User: How does this 93-residue minibinder sit on its target, an aminotransferase class I/class II large domain-containing protein from Flavobacteriaceae?

Target sequence: MKDDTFVSNCYLLNKNIRKYTISELKKLNCECISSNTNFIYFSLSNYKKHYFKQLENNNIEGVRIYEEQGKWTRITVGKMDEMKKFIKAIE

Starting binder: SSEERLKQVILVMAEFSAESIKNMSDSEARRRARRLLREIKKNLPDRVDISSLEDFVKKYGAKAFLNLVVAEGPEGLMSQKYKKNPKKYLSLQ

Backbone model:
């Protein structure tokens, strides 16, 4: 089961990958909080499309339906190609 | 607003990581857990089951609670996913 153990052990971050991801999220109107975590928290409040539907339509696993309104969510920072795929799915 | 209140909790959650938790003393972990619970109670009292989180800290300890927070984020706290397998947060390092 891919789960929280992966998240805890994958906290190691490449600064360039994090910087790229935050920059792209900001272009999509997502306010970001990034600091000492393994992930980037970002706000869907001003994101123009339906976030979870974009993930589902682009075969990004882990689609969750928590709330129907804009809210804070997160993404684990992975390899650059993984982050580019994520950004392409939600642009 | 509710988005601003959620942001306040996230800002406290962003102060630590799995690595920093691994290196915390038990005393520091208890301090951070209490601070985080206060922020959750202040900002998200109707969205998070506070008494269940307090019970979790009493039963499994402060470090396990911080591991829970890193692993699940605010969405997991609100969904109460941690109740299904609470012991997994004892060994997330």
């Amino acid at each position: 089961m891919k789960d929280d153990t992966f998240v805890s052990n994958c906290y190691l971050l490449n600064k360039n990958i994090r910087k790229y991801t935050i920059s792209e999220l900001k272009k999509l109107n997502c306010e970001c909080i990034s600091s000492n975590t393994n992930f980037i928290y970002f706000s869907l409040s001003n994101y123009k499309k339906h976030y979870f539907k974009q993930l589902e339509n682009n075969n990004i696993e882990g689609v969750r339906i928590y709330e129907e309104q804009g809210k804070w969510t997160r993404i684990t920072v992975g390899k650059m190609d993984e982050m580019k795929k994520f950004i392409k799915a939600i642009e | 607003s509710s988005e601003e209140r959620l942001k306040q909790v996230i800002l406290v959650m962003a102060e630590f990581s799995a690595e920093s938790i691994k290196n915390m003393s038990d005393s520091e972990a208890r301090r951070r857990a209490r601070r985080l619970l206060r922020e959750i109670k202040k900002n998200l009292p109707d969205r998070v089951d506070i008494s269940s989180l307090e019970d979790f800290v009493k039963k499994y300890g402060a470090k396990a609670f911080l591991n829970l927070v890193v692993a699940e984020g605010p969405e997991g706290l609100m969904s109460q996913k941690y109740k299904k397998n609470p012991k997994k947060y004892l060994s997330l390092q």

Advisor: All structures and outcomes here are model predictions, so experiments might show something different.

The binder's helix 1 lies across the target's strands. Its Leu6, Lys7, Ile10 and Leu11 cover a patch formed by target Ile33, Tyr41 and Trp72. Binder Lys7 also forms a salt bridge with target Glu31, and binder Glu3 hydrogen-bonds to target Ser45.

In helix 5, the backbone of binder Val70 and Ala71 hydrogen-bonds to target Arg74. In helix 6, binder Pro74 rests on target Tyr41 and binder Glu75 on target Tyr66. From a loop, binder Arg47 pairs with target Glu67.

User: What does Lys81→Glu do to the binder?

Advisor: Predicted affinity is essentially unchanged. Neither side chain at this loop position makes lasting contact with the target, which probably explains why reversing the charge matters so little. The starting design remains the running best.

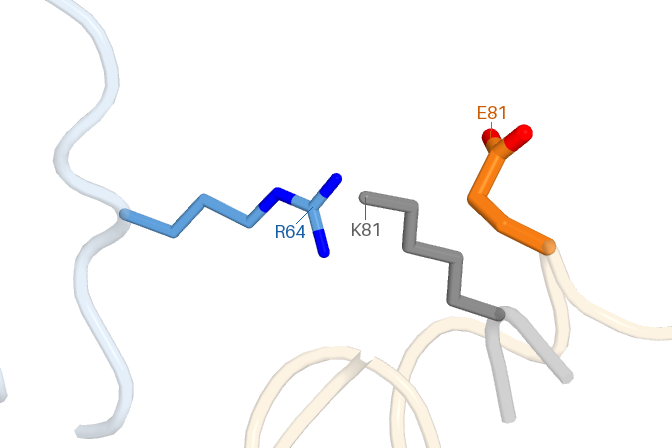
Binder Lys81→Glu with target Arg64, showing the old side chain in gray, the new one in orange and target residues in blue. Only one of the repeated predictions is pictured each time, with dashes for its possible hydrogen bonds; the text goes by what most predictions agree on, which may be fewer bonds.

User: And Glu72→Arg?

Advisor: This is predicted to be tolerated, with no gain, so it is not kept. Either residue in this binder loop only grazes target Arg74, apparently too lightly for charge to count.

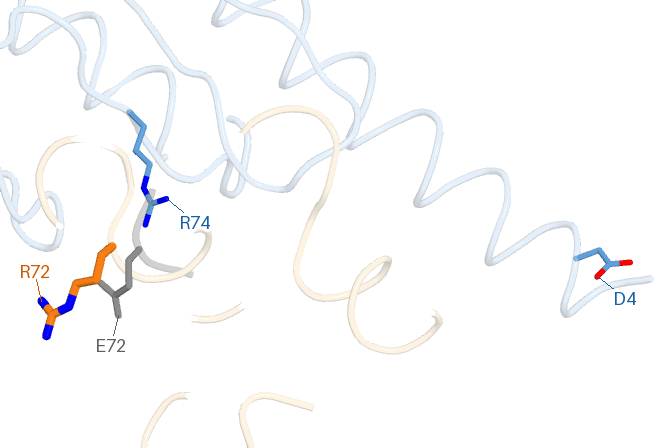
Binder Glu72→Arg with target Asp4 and Arg74.

User: How does Pro74→Glu fare?

Advisor: It is predicted to diminish binding. Binder Pro74 packs against target Tyr41, whereas the variant has no reliable pose. A compact nonpolar ring plausibly suits that aromatic surface better than a flexible, charged side chain. Proline stays.

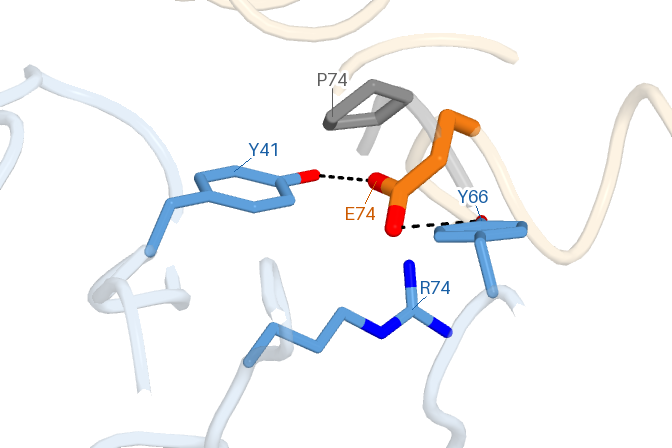
Binder Pro74→Glu with target Tyr41, Tyr66 and Arg74.

User: What about Ala71→Pro?

Advisor: That is expected to hurt, and alanine stays. Binder Ala71 hydrogen-bonds to target Arg74 through its backbone, and the variant cannot be placed with confidence. Proline lacks an amide hydrogen and restricts the backbone, so it may distort this part of helix 5.

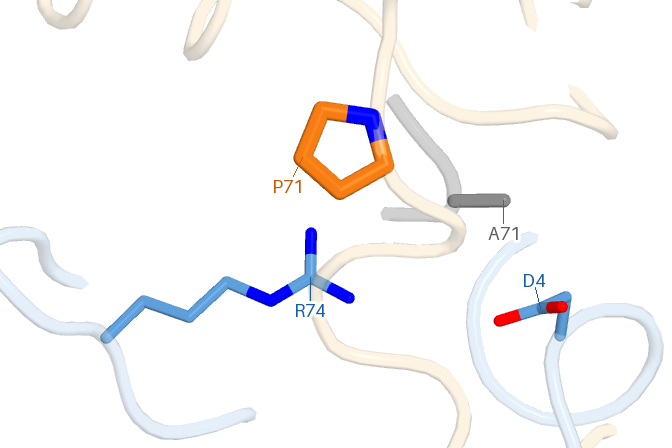
Binder Ala71→Pro, laid onto the earlier pose, with target Asp4 and Arg74.

User: What happens with Arg47→His?

Advisor: Predicted affinity holds about level. Binder Arg47 forms a salt bridge with target Glu67, while histidine instead packs against target Tyr66 and hydrogen-bonds to it. The exchange seems roughly even, and the running best is unchanged.

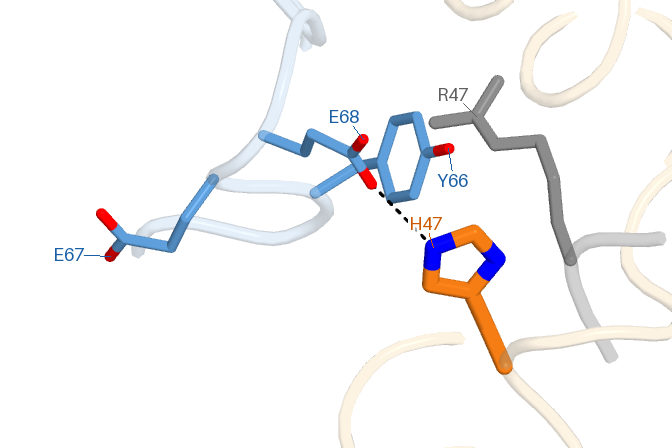
Binder Arg47→His with target Tyr66, Glu67 and Glu68.

User: And Glu75→His?

Advisor: This edit is predicted to boost binding, and the variant becomes the running best. Both residues pack against target Tyr66 from helix 6, but the binder's pose shifts. A ring may suit that aromatic neighbor, though the shared contact alone does not explain the gain.

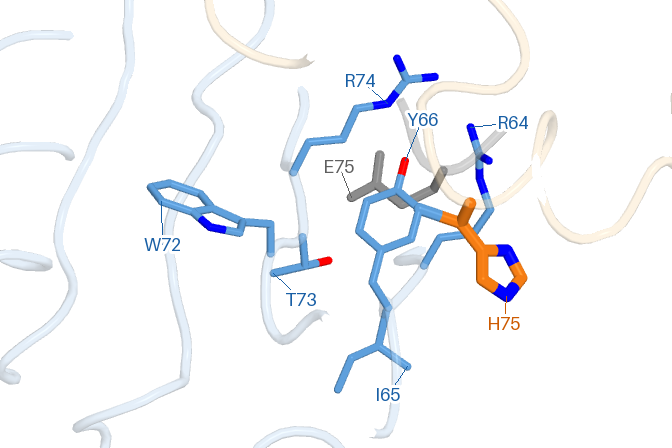
Binder Glu75→His with target Arg64, Tyr66, Trp72 and Arg74.

User: With that in place, what does Glu72→Ile do?

Advisor: It is predicted to make little difference and is not carried forward. In the shifted pose, the backbone of binder Glu72 hydrogen-bonds to target Arg64. Isoleucine loses that bond and only brushes target Tyr66 and Arg74, suggesting that the bond contributes little here.

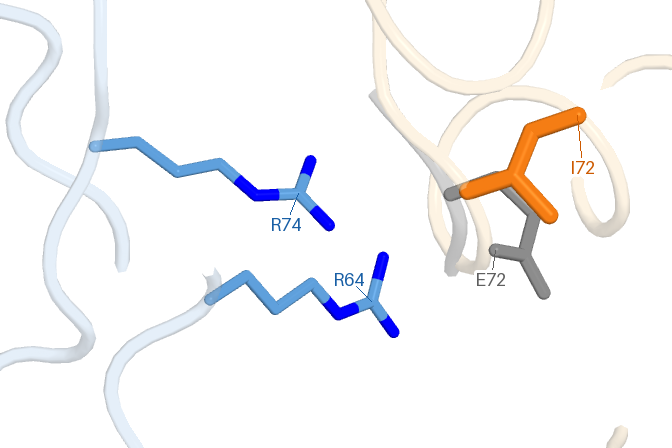
Binder Glu72→Ile with target Arg64 and Arg74.

User: How about Ile10→Met?

Advisor: Predicted affinity falls sharply. From helix 1, binder Ile10 nestles among target Ile33, Tyr41 and Trp72, and with methionine no dependable pose emerges. Both residues are hydrophobic, so shape is the likely issue: a short, branched side chain may fit where a longer, flexible one does not. Isoleucine stays.

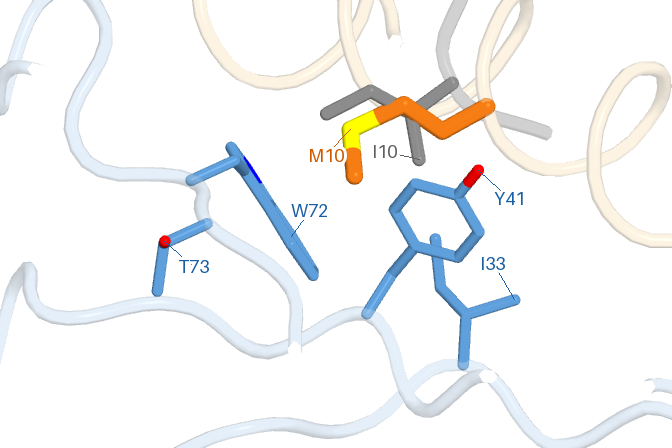
Binder Ile10→Met with target Ile33, Tyr41 and Trp72.

User: What does Ala14→Leu do?

Advisor: It is predicted to be damaging and is dropped. The backbone of binder Ala14 hydrogen-bonds to target Ser35, so helix 1 runs close to the target here. The variant's placement is uncertain, perhaps because leucine needs more room than is available.

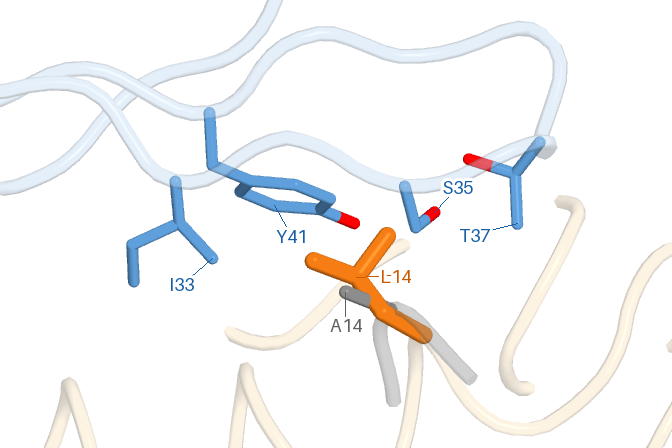
Binder Ala14→Leu with target Ile33, Ser35, Thr37 and Tyr41.

User: What about Ile10→Leu + Met13→Phe + Glu15→Gln + Glu72→Gln?

Advisor: Together they are expected to hurt, and none is kept. In the running best, binder Ile10 fills the hydrophobic patch, Met13 and Glu15 skim target Tyr41 and Thr37 respectively, and binder Glu72 bonds to target Arg64 through its backbone. The variant has no trustworthy pose. Losing isoleucine's shape is a reasonable suspect, but these edits cannot be separated.

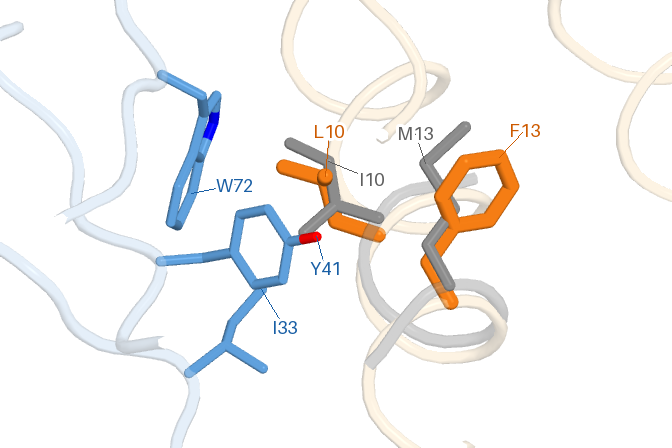
Binder Ile10→Leu + Met13→Phe with target Ile33, Tyr41 and Trp72.

User: And Leu6→Glu?

Advisor: Predicted affinity rises, making this the running best. Binder Leu6 packs against target Trp72. Glutamate keeps that contact, adds packing against target Gly70 and hydrogen-bonds to the backbone of target Lys71. Its carbon stem can cover the ring while its polar tip reaches the loop, which may explain the gain.

Nearby, binder Glu3 trades a bond to the backbone of target Lys71 for one from its own backbone to target Trp72, and comes close to the like-charged target Glu31. Binder Ala14 loses its bond to target Ser35.

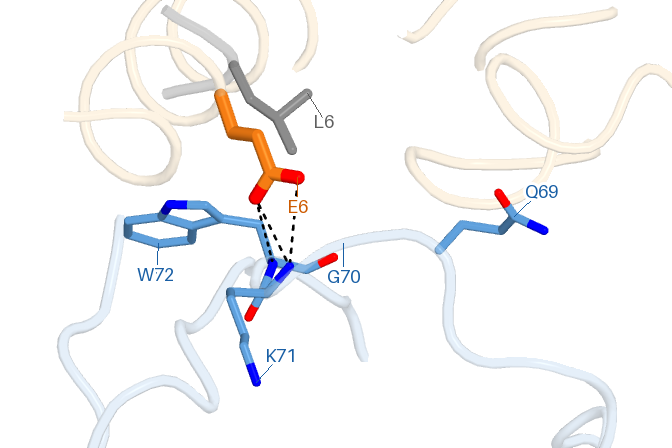
Binder Leu6→Glu with target Gly70, Lys71 and Trp72.

User: How does Glu3→His + Glu6→Gly + Val70→Leu + Lys81→Ser fare?

Advisor: The set is predicted to diminish binding and is discarded. Binder His3 replaces the charge repulsion with a hydrogen bond to target Glu31, and binder Lys7 gains packing there as the pose shifts. However, binder Gly6 loses the contacts with target Gly70 and Lys71 and scarcely reaches target Trp72. Binder Leu70 loses valine's packing against target Phe39, and binder Ser81 loses a faint contact with target Arg64. The losses may outweigh the gains, though no single edit can be blamed.

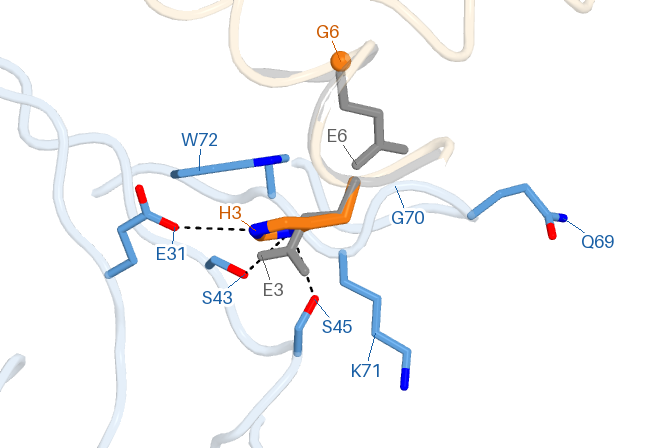
Binder Glu3→His + Glu6→Gly with target Glu31, Gly70, Lys71 and Trp72.

User: What happens with Lys7→Val?

Advisor: A steep drop in affinity is predicted, so lysine stays. Binder Lys7 lays its long stem against target Trp72 and forms a salt bridge with target Glu31. The variant lacks a credible pose, probably because valine offers neither the reach nor the charge.

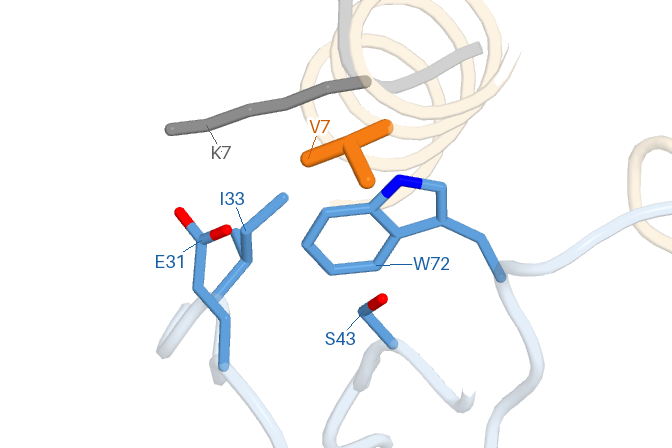
Binder Lys7→Val, laid onto the earlier pose, with target Glu31, Ile33 and Trp72.

User: And Leu11→Ile + Val69→Gln + Glu72→Ala + His75→Asn?

Advisor: This combination is predicted to be very damaging and is not kept. In the running best, binder Leu11 packs against target Ile33 and binder His75 against target Phe52, while binder Val69 and Glu72 lightly touch target Arg74. The variant cannot be positioned reliably. Disturbed packing could be responsible, but the cause is unresolved.

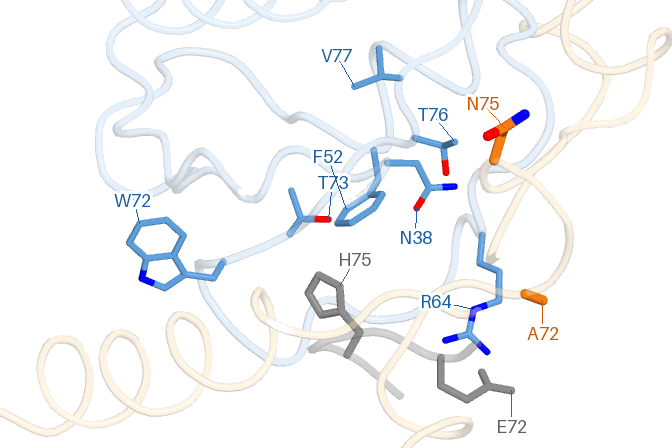
Binder His75→Asn + Glu72→Ala, laid onto the earlier pose, with target Phe52, Arg64, Trp72 and Thr73.

User: What about Glu6→Arg + Ala14→Asn + Val69→Ile + Met78→Arg?

Advisor: Predicted affinity falls a long way, and the running best stands. The edits replace binder Glu6 at the target's Gly70–Trp72 stretch, binder Ala14 against target Tyr41, binder Val69 at the edge of target Arg74, and binder Met78 against target Gln69. No convincing pose remains. Every replacement is larger, so crowding is possible, as is an effect of the added positive charge.

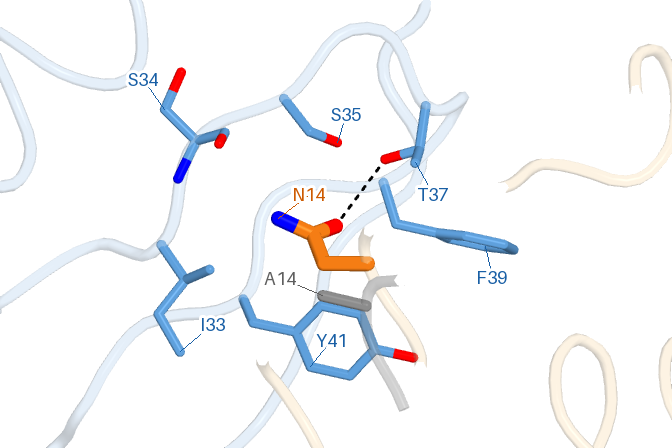
Binder Ala14→Asn with target Ser35, Thr37, Phe39 and Tyr41.

User: What does Glu3→Asp do?

Advisor: It is predicted to be advantageous, and the variant becomes the running best. Binder Glu3 hydrogen-bonds to target Ser43, Ser45 and Trp72 but sits near the negative target Glu31. The shorter aspartate avoids that encounter and only grazes target Ser45, Lys71 and Trp72. Meanwhile, binder His75 gains packing against target Tyr66 and Glu68 and a bond to the backbone of target Gln69. Reduced repulsion and better seating of helix 6 may outweigh the lost bonds.

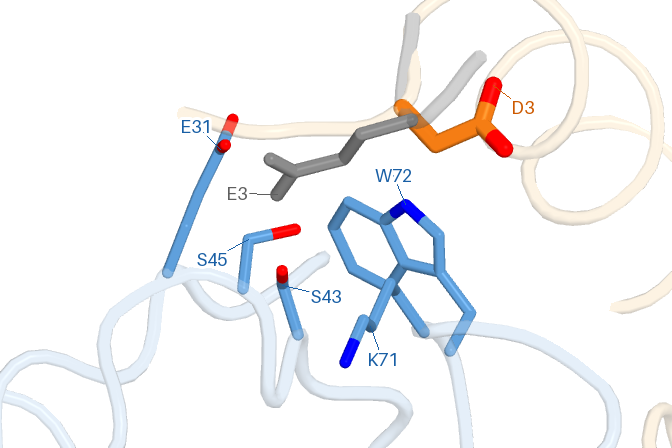
Binder Glu3→Asp with target Glu31, Ser43, Ser45 and Trp72.

User: How about Leu68→Phe + Gly73→Ser + His75→Glu + Lys81→Glu?

Advisor: These are expected to help, and all are carried into a new running best. Binder Ser73 packs against target Arg74, which glycine hardly reached. Binder Glu81 makes a salt bridge with target Arg64 and packs against target Tyr66, where lysine had no stable contact. Binder residue 68 has no persistent target contact either way.

Binder Glu75 gives up histidine's contacts along target Glu68–Gly70 and Trp72, but keeps packing against target Phe52, Tyr66 and Thr73 and adds a hydrogen bond to that threonine. Binder Pro74 also gains packing against target Thr73, while binder Met78 loses it at target Gly70.

No edit can take the credit alone. Earlier, Lys81→Glu was neutral and histidine was favored at position 75, so their effects probably depend on their surroundings.

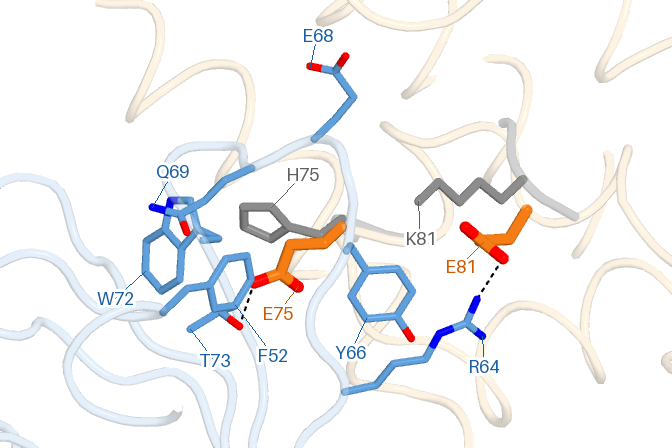
Binder His75→Glu + Lys81→Glu with target Phe52, Arg64, Tyr66 and Thr73.

User: And Met78→His?

Advisor: This is predicted to diminish binding greatly, so methionine stays. In helix 6, binder Met78 only brushes target Glu68 and Gly70, whereas histidine packs against both and against target Gln69. Binder Pro74 gains packing against target Arg74, but binder Asp3 moves near target Glu31. That repulsion may contribute, though the contacts do not readily explain so large a loss.

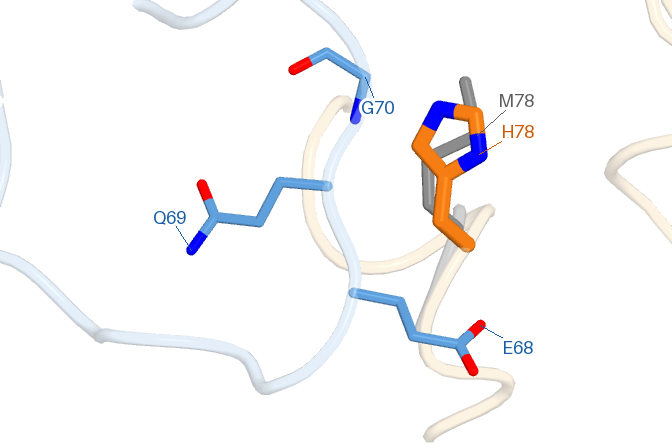
Binder Met78→His with target Glu68, Gln69 and Gly70.

User: What happens with Met13→Glu + Phe16→Gln + Glu72→Ile + Lys84→His?

Advisor: Predicted affinity falls heavily, and the set is dropped. In the running best, binder Met13 packs against target Tyr41, and binder Phe16 skims target Thr37 and Phe39. Binder Glu72 now has a salt bridge with target Arg64 and a hydrogen bond to target Tyr66, so replacing it may cost more than before. Removing binder Lys84 from beside target Arg64 could ease repulsion, yet the variant has no reliable pose. Polar replacements along the hydrophobic face are another possible cause.

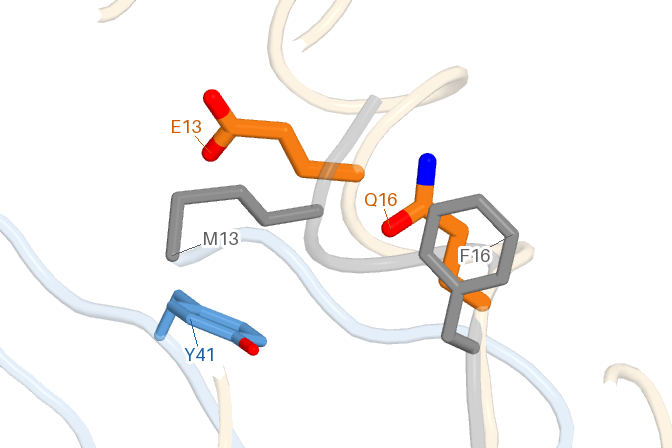
Binder Met13→Glu + Phe16→Gln, laid onto the earlier pose, with target Tyr41.

User: Which design comes out best overall?

Advisor: The one carrying Glu3→Asp + Leu6→Glu + Leu68→Phe + Gly73→Ser + Lys81→Glu, with position 75 back at its original glutamate. It is predicted to bind far better than the start, with a confidently modelled interface.

Final binder: SSDEREKQVILVMAEFSAESIKNMSDSEARRRARRLLREIKKNLPDRVDISSLEDFVKKYGAKAFLNFVVAESPEGLMSQEYKKNPKKYLSLQ

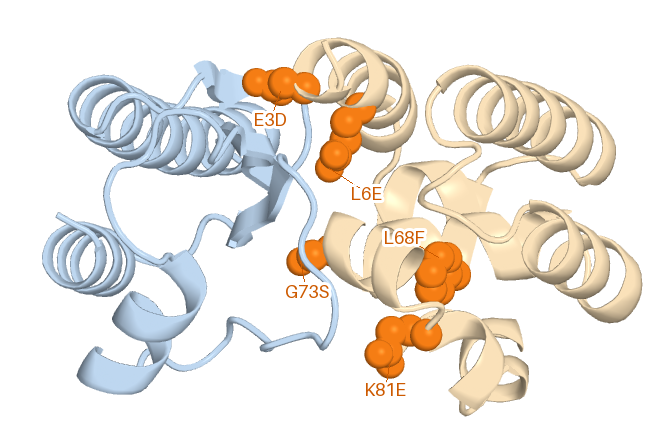
The final complex, with the target in pale blue, the binder in pale orange and side chains that differ from the start as orange spheres.

User: What does this target want from a binder?

Advisor: The predictions favor well-fitted nonpolar cover for target Ile33, Tyr41 and Trp72, supplied by binder Ile10, Leu11, Met13 and Pro74, with a small residue at binder position 14. Beside that patch, they favor long side chains that both pack and make polar contacts: binder Lys7 pairing with target Glu31, and binder Glu6 reaching the backbone of target Lys71 and Trp72. Binder position 3 does well with a short aspartate, which in the final model hydrogen-bonds to target Ser43, Ser45 and Trp72.

Across the site, the favored design offers target Arg74 backbone hydrogen bonds from helix 5, and meets target Arg64 with binder Glu72 and Glu81. Binder Glu75 lies against target Phe52, Tyr66 and Thr73, although histidine also serves there in earlier designs.

The predictions argue against methionine at binder position 10, valine at 7, leucine at 14, proline at 71, glutamate at 74 and histidine at 78. Added acidic reach toward target Glu31 also looks unfavorable, and extra contacts alone do not ensure higher predicted affinity.